# A nanobody against an HsdR N-terminal domain protein

The starting design was a 112-residue nanobody that sat with its CDR2 loop against the target, a type I restriction enzyme HsdR N-terminal domain-containing protein from Chitinophagaceae. All structures and binding effects here were computed, and none was measured.

Target: MITINYPKFNFKIKEEKSKKLIFDEVRKLWVRLTPEEWVRQNFLQYLIQQKHYPASLIAVEKEIFIADVKKRCDIIIYKNSQPFIIVECKEMNVPINEKVINQILTYNQSLRVAILIITNGNSTFAYETLTQKTLTDIPEFNIA

Starting nanobody: EVQLVESGGGLVQAGGSLRLSCVASGITLDNYFIAWYRQPPGNERDWVATIFQDVPFYADSVKGRFTVSRDNAKNTLYLQMNSLEPEDTATYYCWDAKSMIWGQGTLVTVSS

The two are predicted to dock like this:
């Protein structure tokens, strides 16, 4: 398991009709600030600001099709115009245990992405599919 | 060794208020993830409130009545409970997700 020490990122947060909203800088729209959304937004900014992934290569809550099966992904990072990393976000109160990991690996096996990440904000699991290896850190964006 | 110690529980009349404290040692309560849970008599533990990156979240049953906060200088998590109802009767626990450690709990009894 990876423990991420999140910096305090600057977010735009507002309240409308007794609901808290957060501005998603990738999608350029306001979304409801739920526990899972807060995890997603913090992890998104971690990827961009700390791991240097270009925002232009990231999609958020996008539906993709693999072999005619529709899948909605929390965060997708693209490389060479293909899904390269998939991130599944859970709210912080959902433990990331072996059962949760196995369910998500099984659900995502047909996507054939290089790296699968599962996070609840406090704990993060990263799996490199080609080497079948659990990672000890989120890889930085490699420009080499 | 990680330790979480809850205090501030007691007997209170319905409509009353209590403030719970959770003092941490062996870890630093920071902006990551800290939570309150409660276990009503004869029931399973239920999530109550979480603070993560300085943003609080609440279970629907306590929204507007409970406030979670943190004092980093005292390494202490607080739960301010207002407008208490008999259904709030439970043992209240502080939980740290990193260490997966529970405190021993503090009992809150709300009489009708």
């Amino acid at each position: 398991m990876i423990t991420i020490n999140y910096p305090k990122f600057n977010f735009k947060i507002k309240e409308e009709k007794s609901k808290k909203l957060i501005f998603d800088e990738v999608r350029k729209l306001w979304v409801r600030l739920t526990p899972e959304e807060w995890v997603r937004q913090n992890f998104l900014q971690y990827l961009i600001q700390q791991k240097h992934y270009p925002a232009s290569l990231i999609a958020v809550e996008k539906e993709i099709f693999i072999a005619d099966v529709k899948k909605r992904c929390d965060i997708i990072i693209y490389k060479n115009s293909q899904p390269f990393i998939i991130v599944e976000c859970k709210e912080m109160n959902v433990p990331i245990n072996e059962k949760v990991i196995n369910q998500i690996l099984t659900y995502n096996q047909s996507l054939r992405v290089a790296i699968l990440i599962i996070t609840n904000g406090n704990s993060t699991f990263a799996y490199e599919t080609l080497t079948q290896k659990t990672l000890t850190d989120i890889p930085e964006f490699n420009i080499a | 060794e990680v330790q979480l110690v809850e205090s501030g529980g007691g007997l209170v009349q319905a409509g009353g208020s209590l403030r719970l404290s959770c003092v941490a040692s062996g870890i630093t309560l920071d902006n990551y993830f800290i939570a309150w849970y409660r276990q009503p008599p004869g029931n399973e533990r239920d999530w109550v409130a979480t603070i993560f990156q300085d943003v609080p979240f609440y279970a629907d049953s306590v929204k507007g009545r409970f406030t979670v906060s943190r004092d980093n200088a005292k390494n202490t998590l607080y739960l301010q409970m207002n407008s208490l109802e008999p259904e709030d009767t439970a043992t209240y626990y502080c939980w740290d997700a990193k260490s997966m450690i529970w405190g021993q709990g503090t009992l809150v009894t709300v009489s009708s």

Residues are numbered sequentially along each chain, without an antibody numbering scheme. The binder's Phe52, Gln53, Val55 and Phe57 gathered around the target's helical Trp38, while its Asp54 formed a salt bridge with target Lys8. Nearby, the binder's Phe33 lay against the target's Met92 and Asn122.

## The edge of CDR2 and neighbouring CDR1

Mutating glutamine 53 to leucine was predicted to make the nanobody bind better. Glutamine had hydrogen-bonded to the target's Asn42 and Pro7 backbone. Leucine gave up both bonds but packed against target Tyr6, Trp38 and Asn42, so nonpolar contact may have compensated, although binder Phe52 lost touch with Tyr6. This candidate became the current lead.

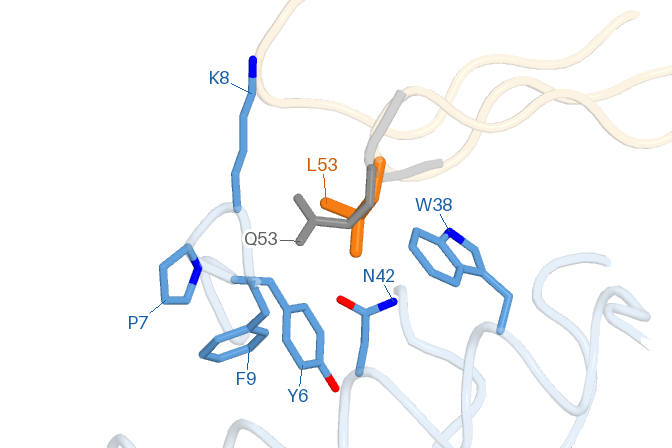
Glutamine 53 to leucine near target Tyr6, Trp38 and Asn42, with the old side chain gray, the new one orange and target residues blue. Only one of the repeated predictions is pictured each time, with dashes for its possible hydrogen bonds; the discussion ignores those that don't recur across predictions.

Once phenylalanine 33 was changed to serine and leucine 53 back to glutamine, the modelled grip was tighter than the current lead's. Ser33, in CDR1, traded ring packing on target Gly121 and Asn122 for contact with Met92 and a backbone hydrogen bond to Asn122. Gln53 recovered its hydrogen bonds, and Phe52 its contact with target Tyr6. Both mutations were kept, leaving Ser33 as the only difference from the start.

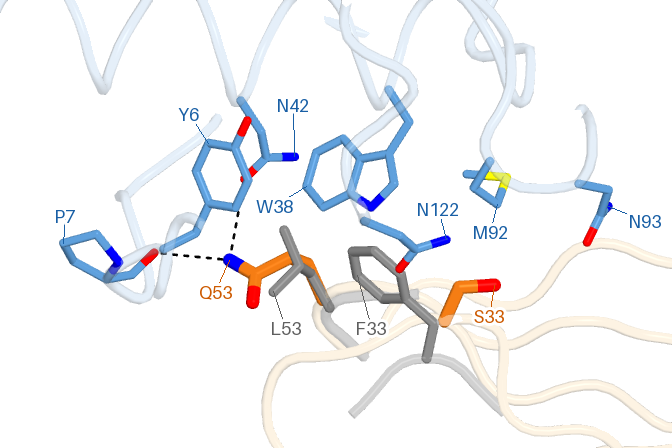
Phenylalanine 33 to serine and leucine 53 to glutamine, with target Pro7, Asn42, Met92 and Asn122.

## Around the target's Trp38

Relative to the current lead, phenylalanine 57 to leucine made the predicted interaction far weaker. The ring had covered the target's Leu33, Thr34, Pro35, Trp38 and Met92, and without it no reliable binding position emerged. Leucine is hydrophobic too, but presumably lacked the broad, flat face this patch suits.

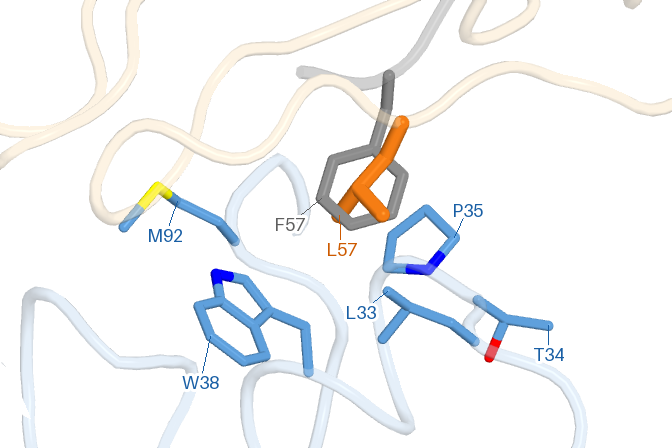
Phenylalanine 57 to leucine, with target Leu33, Pro35, Trp38 and Met92.

The phenylalanine 57 to asparagine variant was expected to bind far less strongly. It could not be placed with confidence either. A small polar amide was probably a poor cover for the same largely nonpolar surface, and Phe57 stayed.

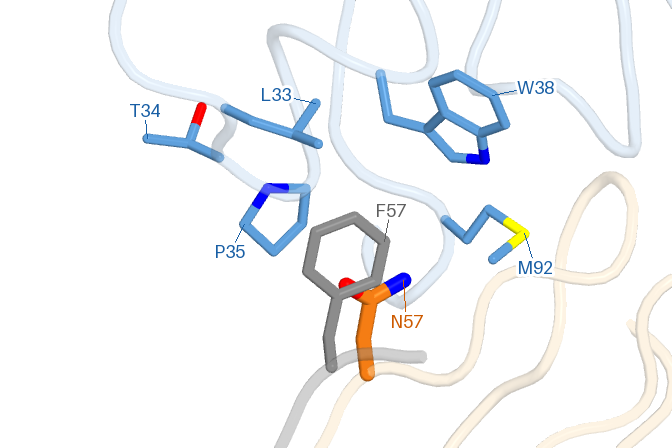
Phenylalanine 57 to asparagine, with target Thr34, Pro35 and Trp38.

With phenylalanine 52 changed to leucine, predicted binding was far worse. Phe52 had touched the target's Tyr6, Trp38, Met92 and Gly121 and made a backbone hydrogen bond to Trp38. The variant had no settled pose, suggesting that leucine could not span these separate segments of the target.

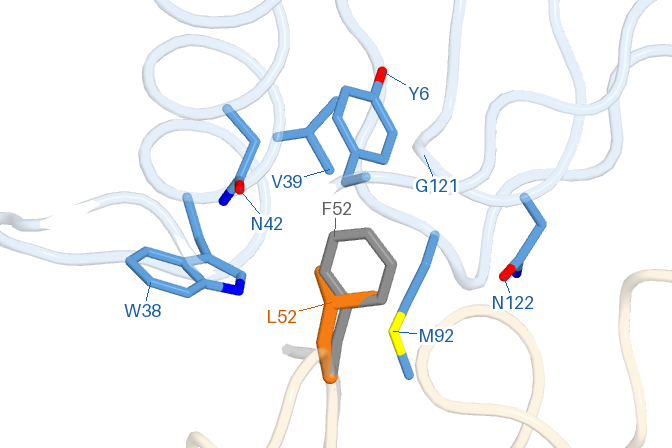
Phenylalanine 52 to leucine, among target Tyr6, Trp38, Met92 and Gly121.

Once valine 55 became glutamate, the computed grip was far looser than the current lead's. Valine had rested on target Trp38, whereas the variant found no dependable fit. Pressing a carboxylate against that ring would likely cost hydration without supplying a charged partner.

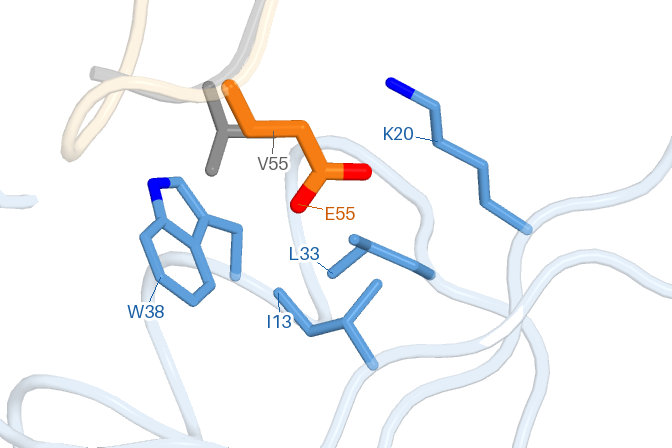
Valine 55 to glutamate, laid onto the earlier design's pose, near target Leu33 and Trp38.

## Position 100 in CDR3

Relative to the current lead, methionine 100 to lysine made the predicted interaction far stronger. Neither side chain touched the target steadily, and the only gain was packing between binder Gln53 and target Asn42. The contacts did not explain so large an effect. Lys100 was carried forward.

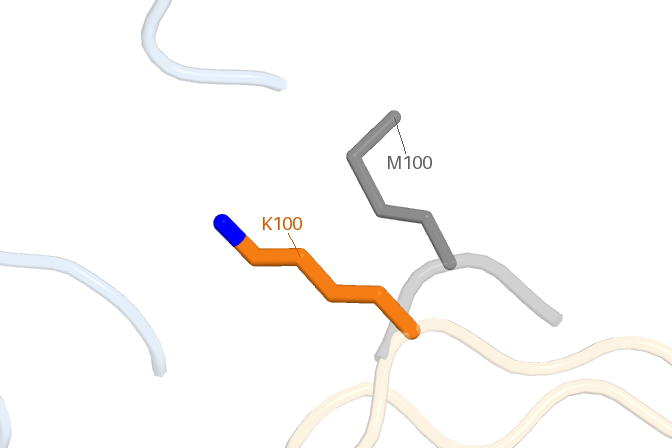
Methionine 100 to lysine, with no target residue close enough to be drawn.

## Across the binding loops

The candidate combining asparagine 31 to glycine, threonine 50 to aspartate and glutamine 53 to aspartate was expected to bind far less strongly. The original residues had hydrogen-bonded to the target: Asn31 to the Tyr6 backbone, Thr50 to Asn93, and Gln53 to Asn42 and the Pro7 backbone. No convincing complex remained. Aspartate side chains are charged and normally cannot donate hydrogen bonds, but no single mutation could be blamed.

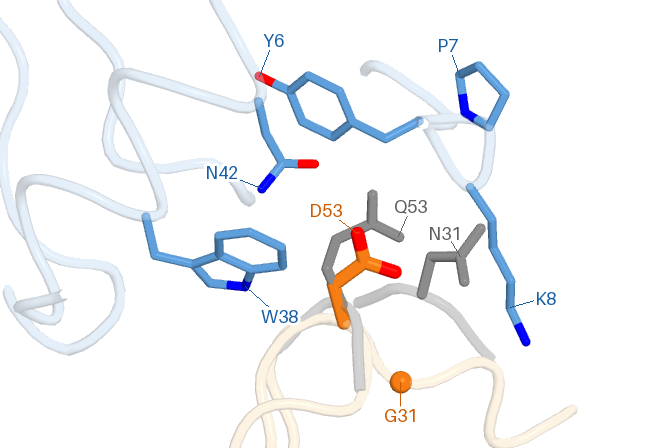
Asparagine 31 to glycine and glutamine 53 to aspartate, laid onto the earlier design's pose, near target Tyr6, Pro7 and Asn42.

With asparagine 31 to glycine, aspartate 54 to glutamate and phenylalanine 57 to leucine, the nanobody was predicted to bind far worse. Its position was again uncertain, so whether the longer glutamate preserved the salt bridge to target Lys8 was unknown. Leu57 had already been damaging alone and may have been sufficient here.

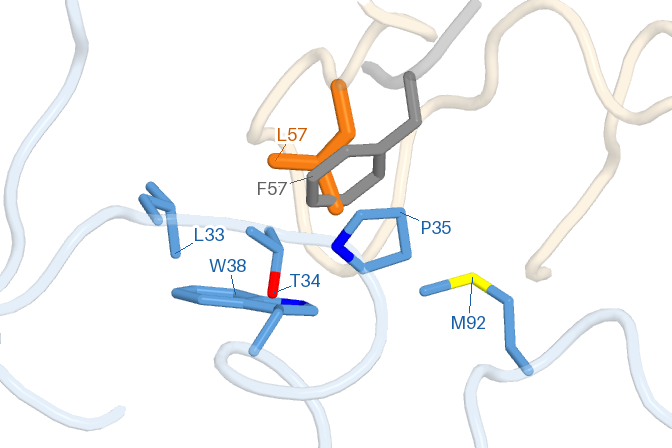
Phenylalanine 57 to leucine, beside target Pro35, Trp38 and Met92.

Once serine 33 became phenylalanine and phenylalanine 57 became tryptophan, the modelled grip was far looser than the current lead's. Phe33 replaced serine's hydrogen bonds to target Asn122 with packing on Met92, Gly121 and Asn122, while Trp57 added contact with target Leu33. Binder Thr50 lost its bond to target Asn93, and binder Ala97 left Asn122. The bulkier pair may have disturbed the surrounding fit.

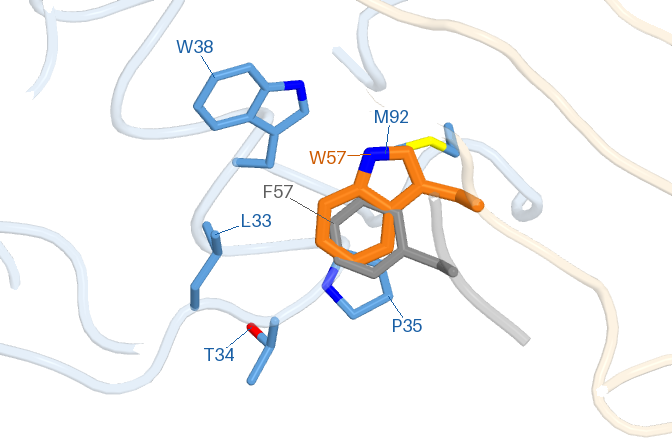
Phenylalanine 57 to tryptophan, with target Leu33, Pro35 and Trp38.

Relative to the current lead, serine 33 to tryptophan with lysine 100 to glutamine made the computed interaction far weaker. No trustworthy pose was found. Tryptophan may have crowded the site where serine bonded to target Asn122, but the loss of the previously helpful lysine could also have been responsible.

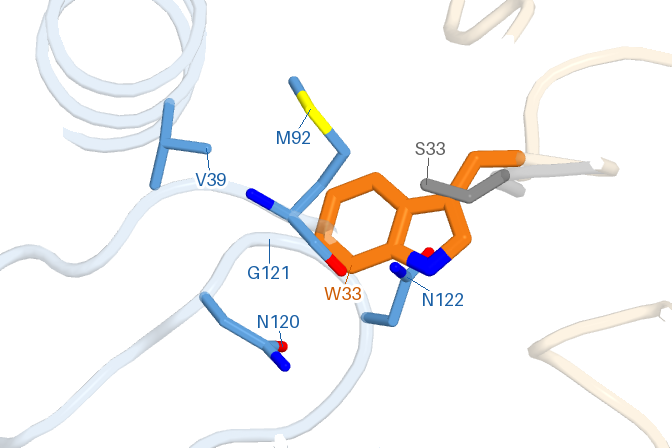
Serine 33 to tryptophan, laid onto the earlier design's pose, near target Met92, Gly121 and Asn122.

The variant carrying threonine 50 to isoleucine, phenylalanine 52 to tryptophan and phenylalanine 57 to glutamate was expected to bind far less strongly. It removed the hydroxyl near target Asn93, enlarged one ring beside target Trp38 and replaced the other with a charge. It had no clear binding position, and the three effects could not be separated.

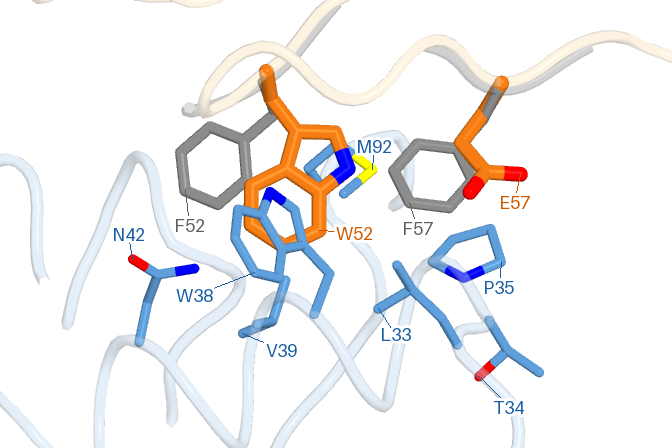
Phenylalanine 52 to tryptophan and phenylalanine 57 to glutamate, laid onto the earlier design's pose, around target Pro35, Trp38 and Met92.

## The side facing the target's Met92

With only phenylalanine 57 changed to tryptophan, predicted binding was worse. The larger ring kept phenylalanine's contacts and reached target Leu33, while binder Lys100 gained a hydrogen bond to target Ser123. These gains did not account for the decline. The milder loss also implied that Phe33 had added to the earlier pair's penalty.

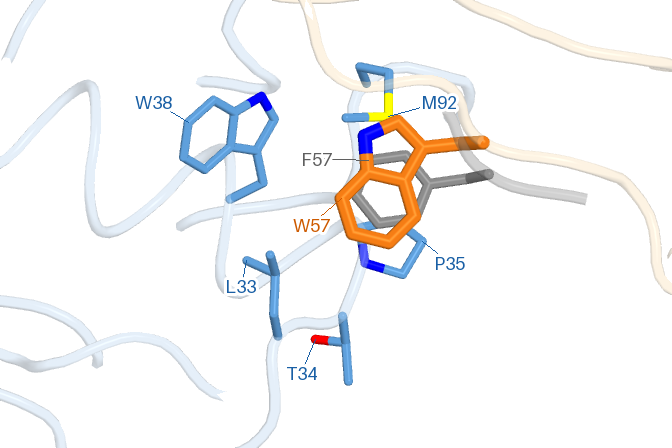
Phenylalanine 57 to tryptophan, against target Leu33, Trp38 and Met92.

Once threonine 50 alone became isoleucine, the modelled grip was looser than the current lead's. Isoleucine packed on target Met92 but had no hydroxyl to bond with Asn93. In this setting the exchange apparently did not pay, even though binder Phe52 gained contact with target Asn42. Thr50 stayed.

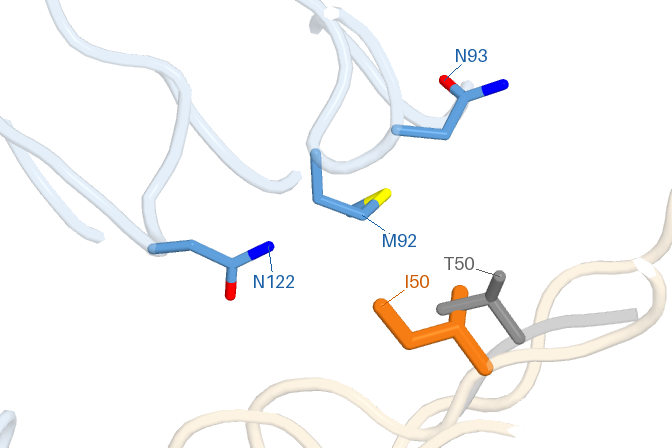
Threonine 50 to isoleucine, near target Met92, Asn93 and Asn122.

Relative to the current lead, asparagine 31 to serine, serine 33 to phenylalanine and phenylalanine 57 to tryptophan together made the predicted interaction stronger. The two rings packed as they had when paired before, and the Thr50 and Ala97 contacts were again lost. Only Ser31 distinguished this candidate from that much poorer one.

Serine gave up asparagine's contacts with target Tyr6 and Lys8 and made no steady ones itself. However, neighbouring Tyr32 now packed on target Ile4 and Tyr6, and framework Trp47 on target Met92. Shortening residue 31 may have let CDR1 settle differently. All three mutations were kept.

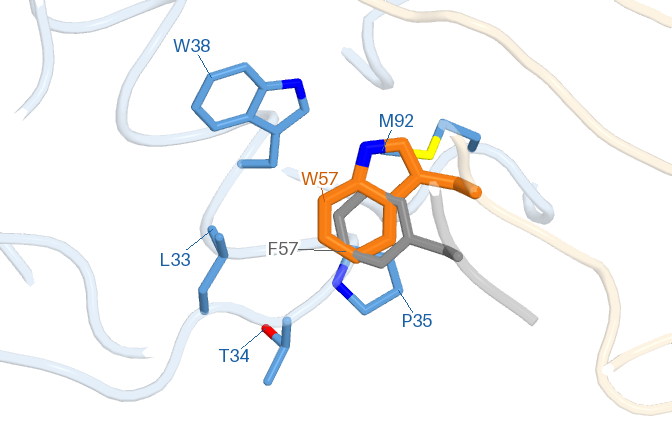
Phenylalanine 57 to tryptophan, over target Leu33, Thr34, Pro35, Trp38 and Met92.

## What the target favors

That candidate was the best overall, with a confidently modelled interface and far better predicted binding than the start. It differed from the start only by Ser31, Trp57 and Lys100.

Final nanobody: EVQLVESGGGLVQAGGSLRLSCVASGITLDSYFIAWYRQPPGNERDWVATIFQDVPWYADSVKGRFTVSRDNAKNTLYLQMNSLEPEDTATYYCWDAKSKIWGQGTLVTVSS

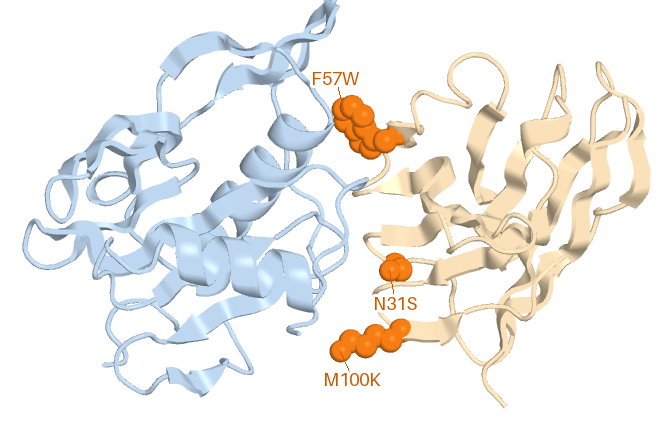
The whole final complex, with the target pale blue, the binder pale orange and side chains that differ from the start as orange spheres.

The predictions favored aromatic cover around the target's Trp38 and Met92: phenylalanine at binder position 52, phenylalanine or tryptophan at 57, and nonpolar valine at 55. At the edge, position 53 accepted glutamine or leucine, and Asp54 paired with target Lys8. Lysine was favored at 100, where it ultimately hydrogen-bonded to target Thr3.

Preferences in CDR1 depended on context. Ser33 was favored alongside Asn31, whereas Phe33 and Trp57 were favored as a pair only with Ser31. In that arrangement, binder Tyr32 lay along the target's Thr3 to Tyr6, and binder Tyr37 and Trp95 hydrogen-bonded to target Asn122.

The predictions argued against leucine at 52, leucine or asparagine at 57, glutamate at 55 and, less sharply, isoleucine at 50.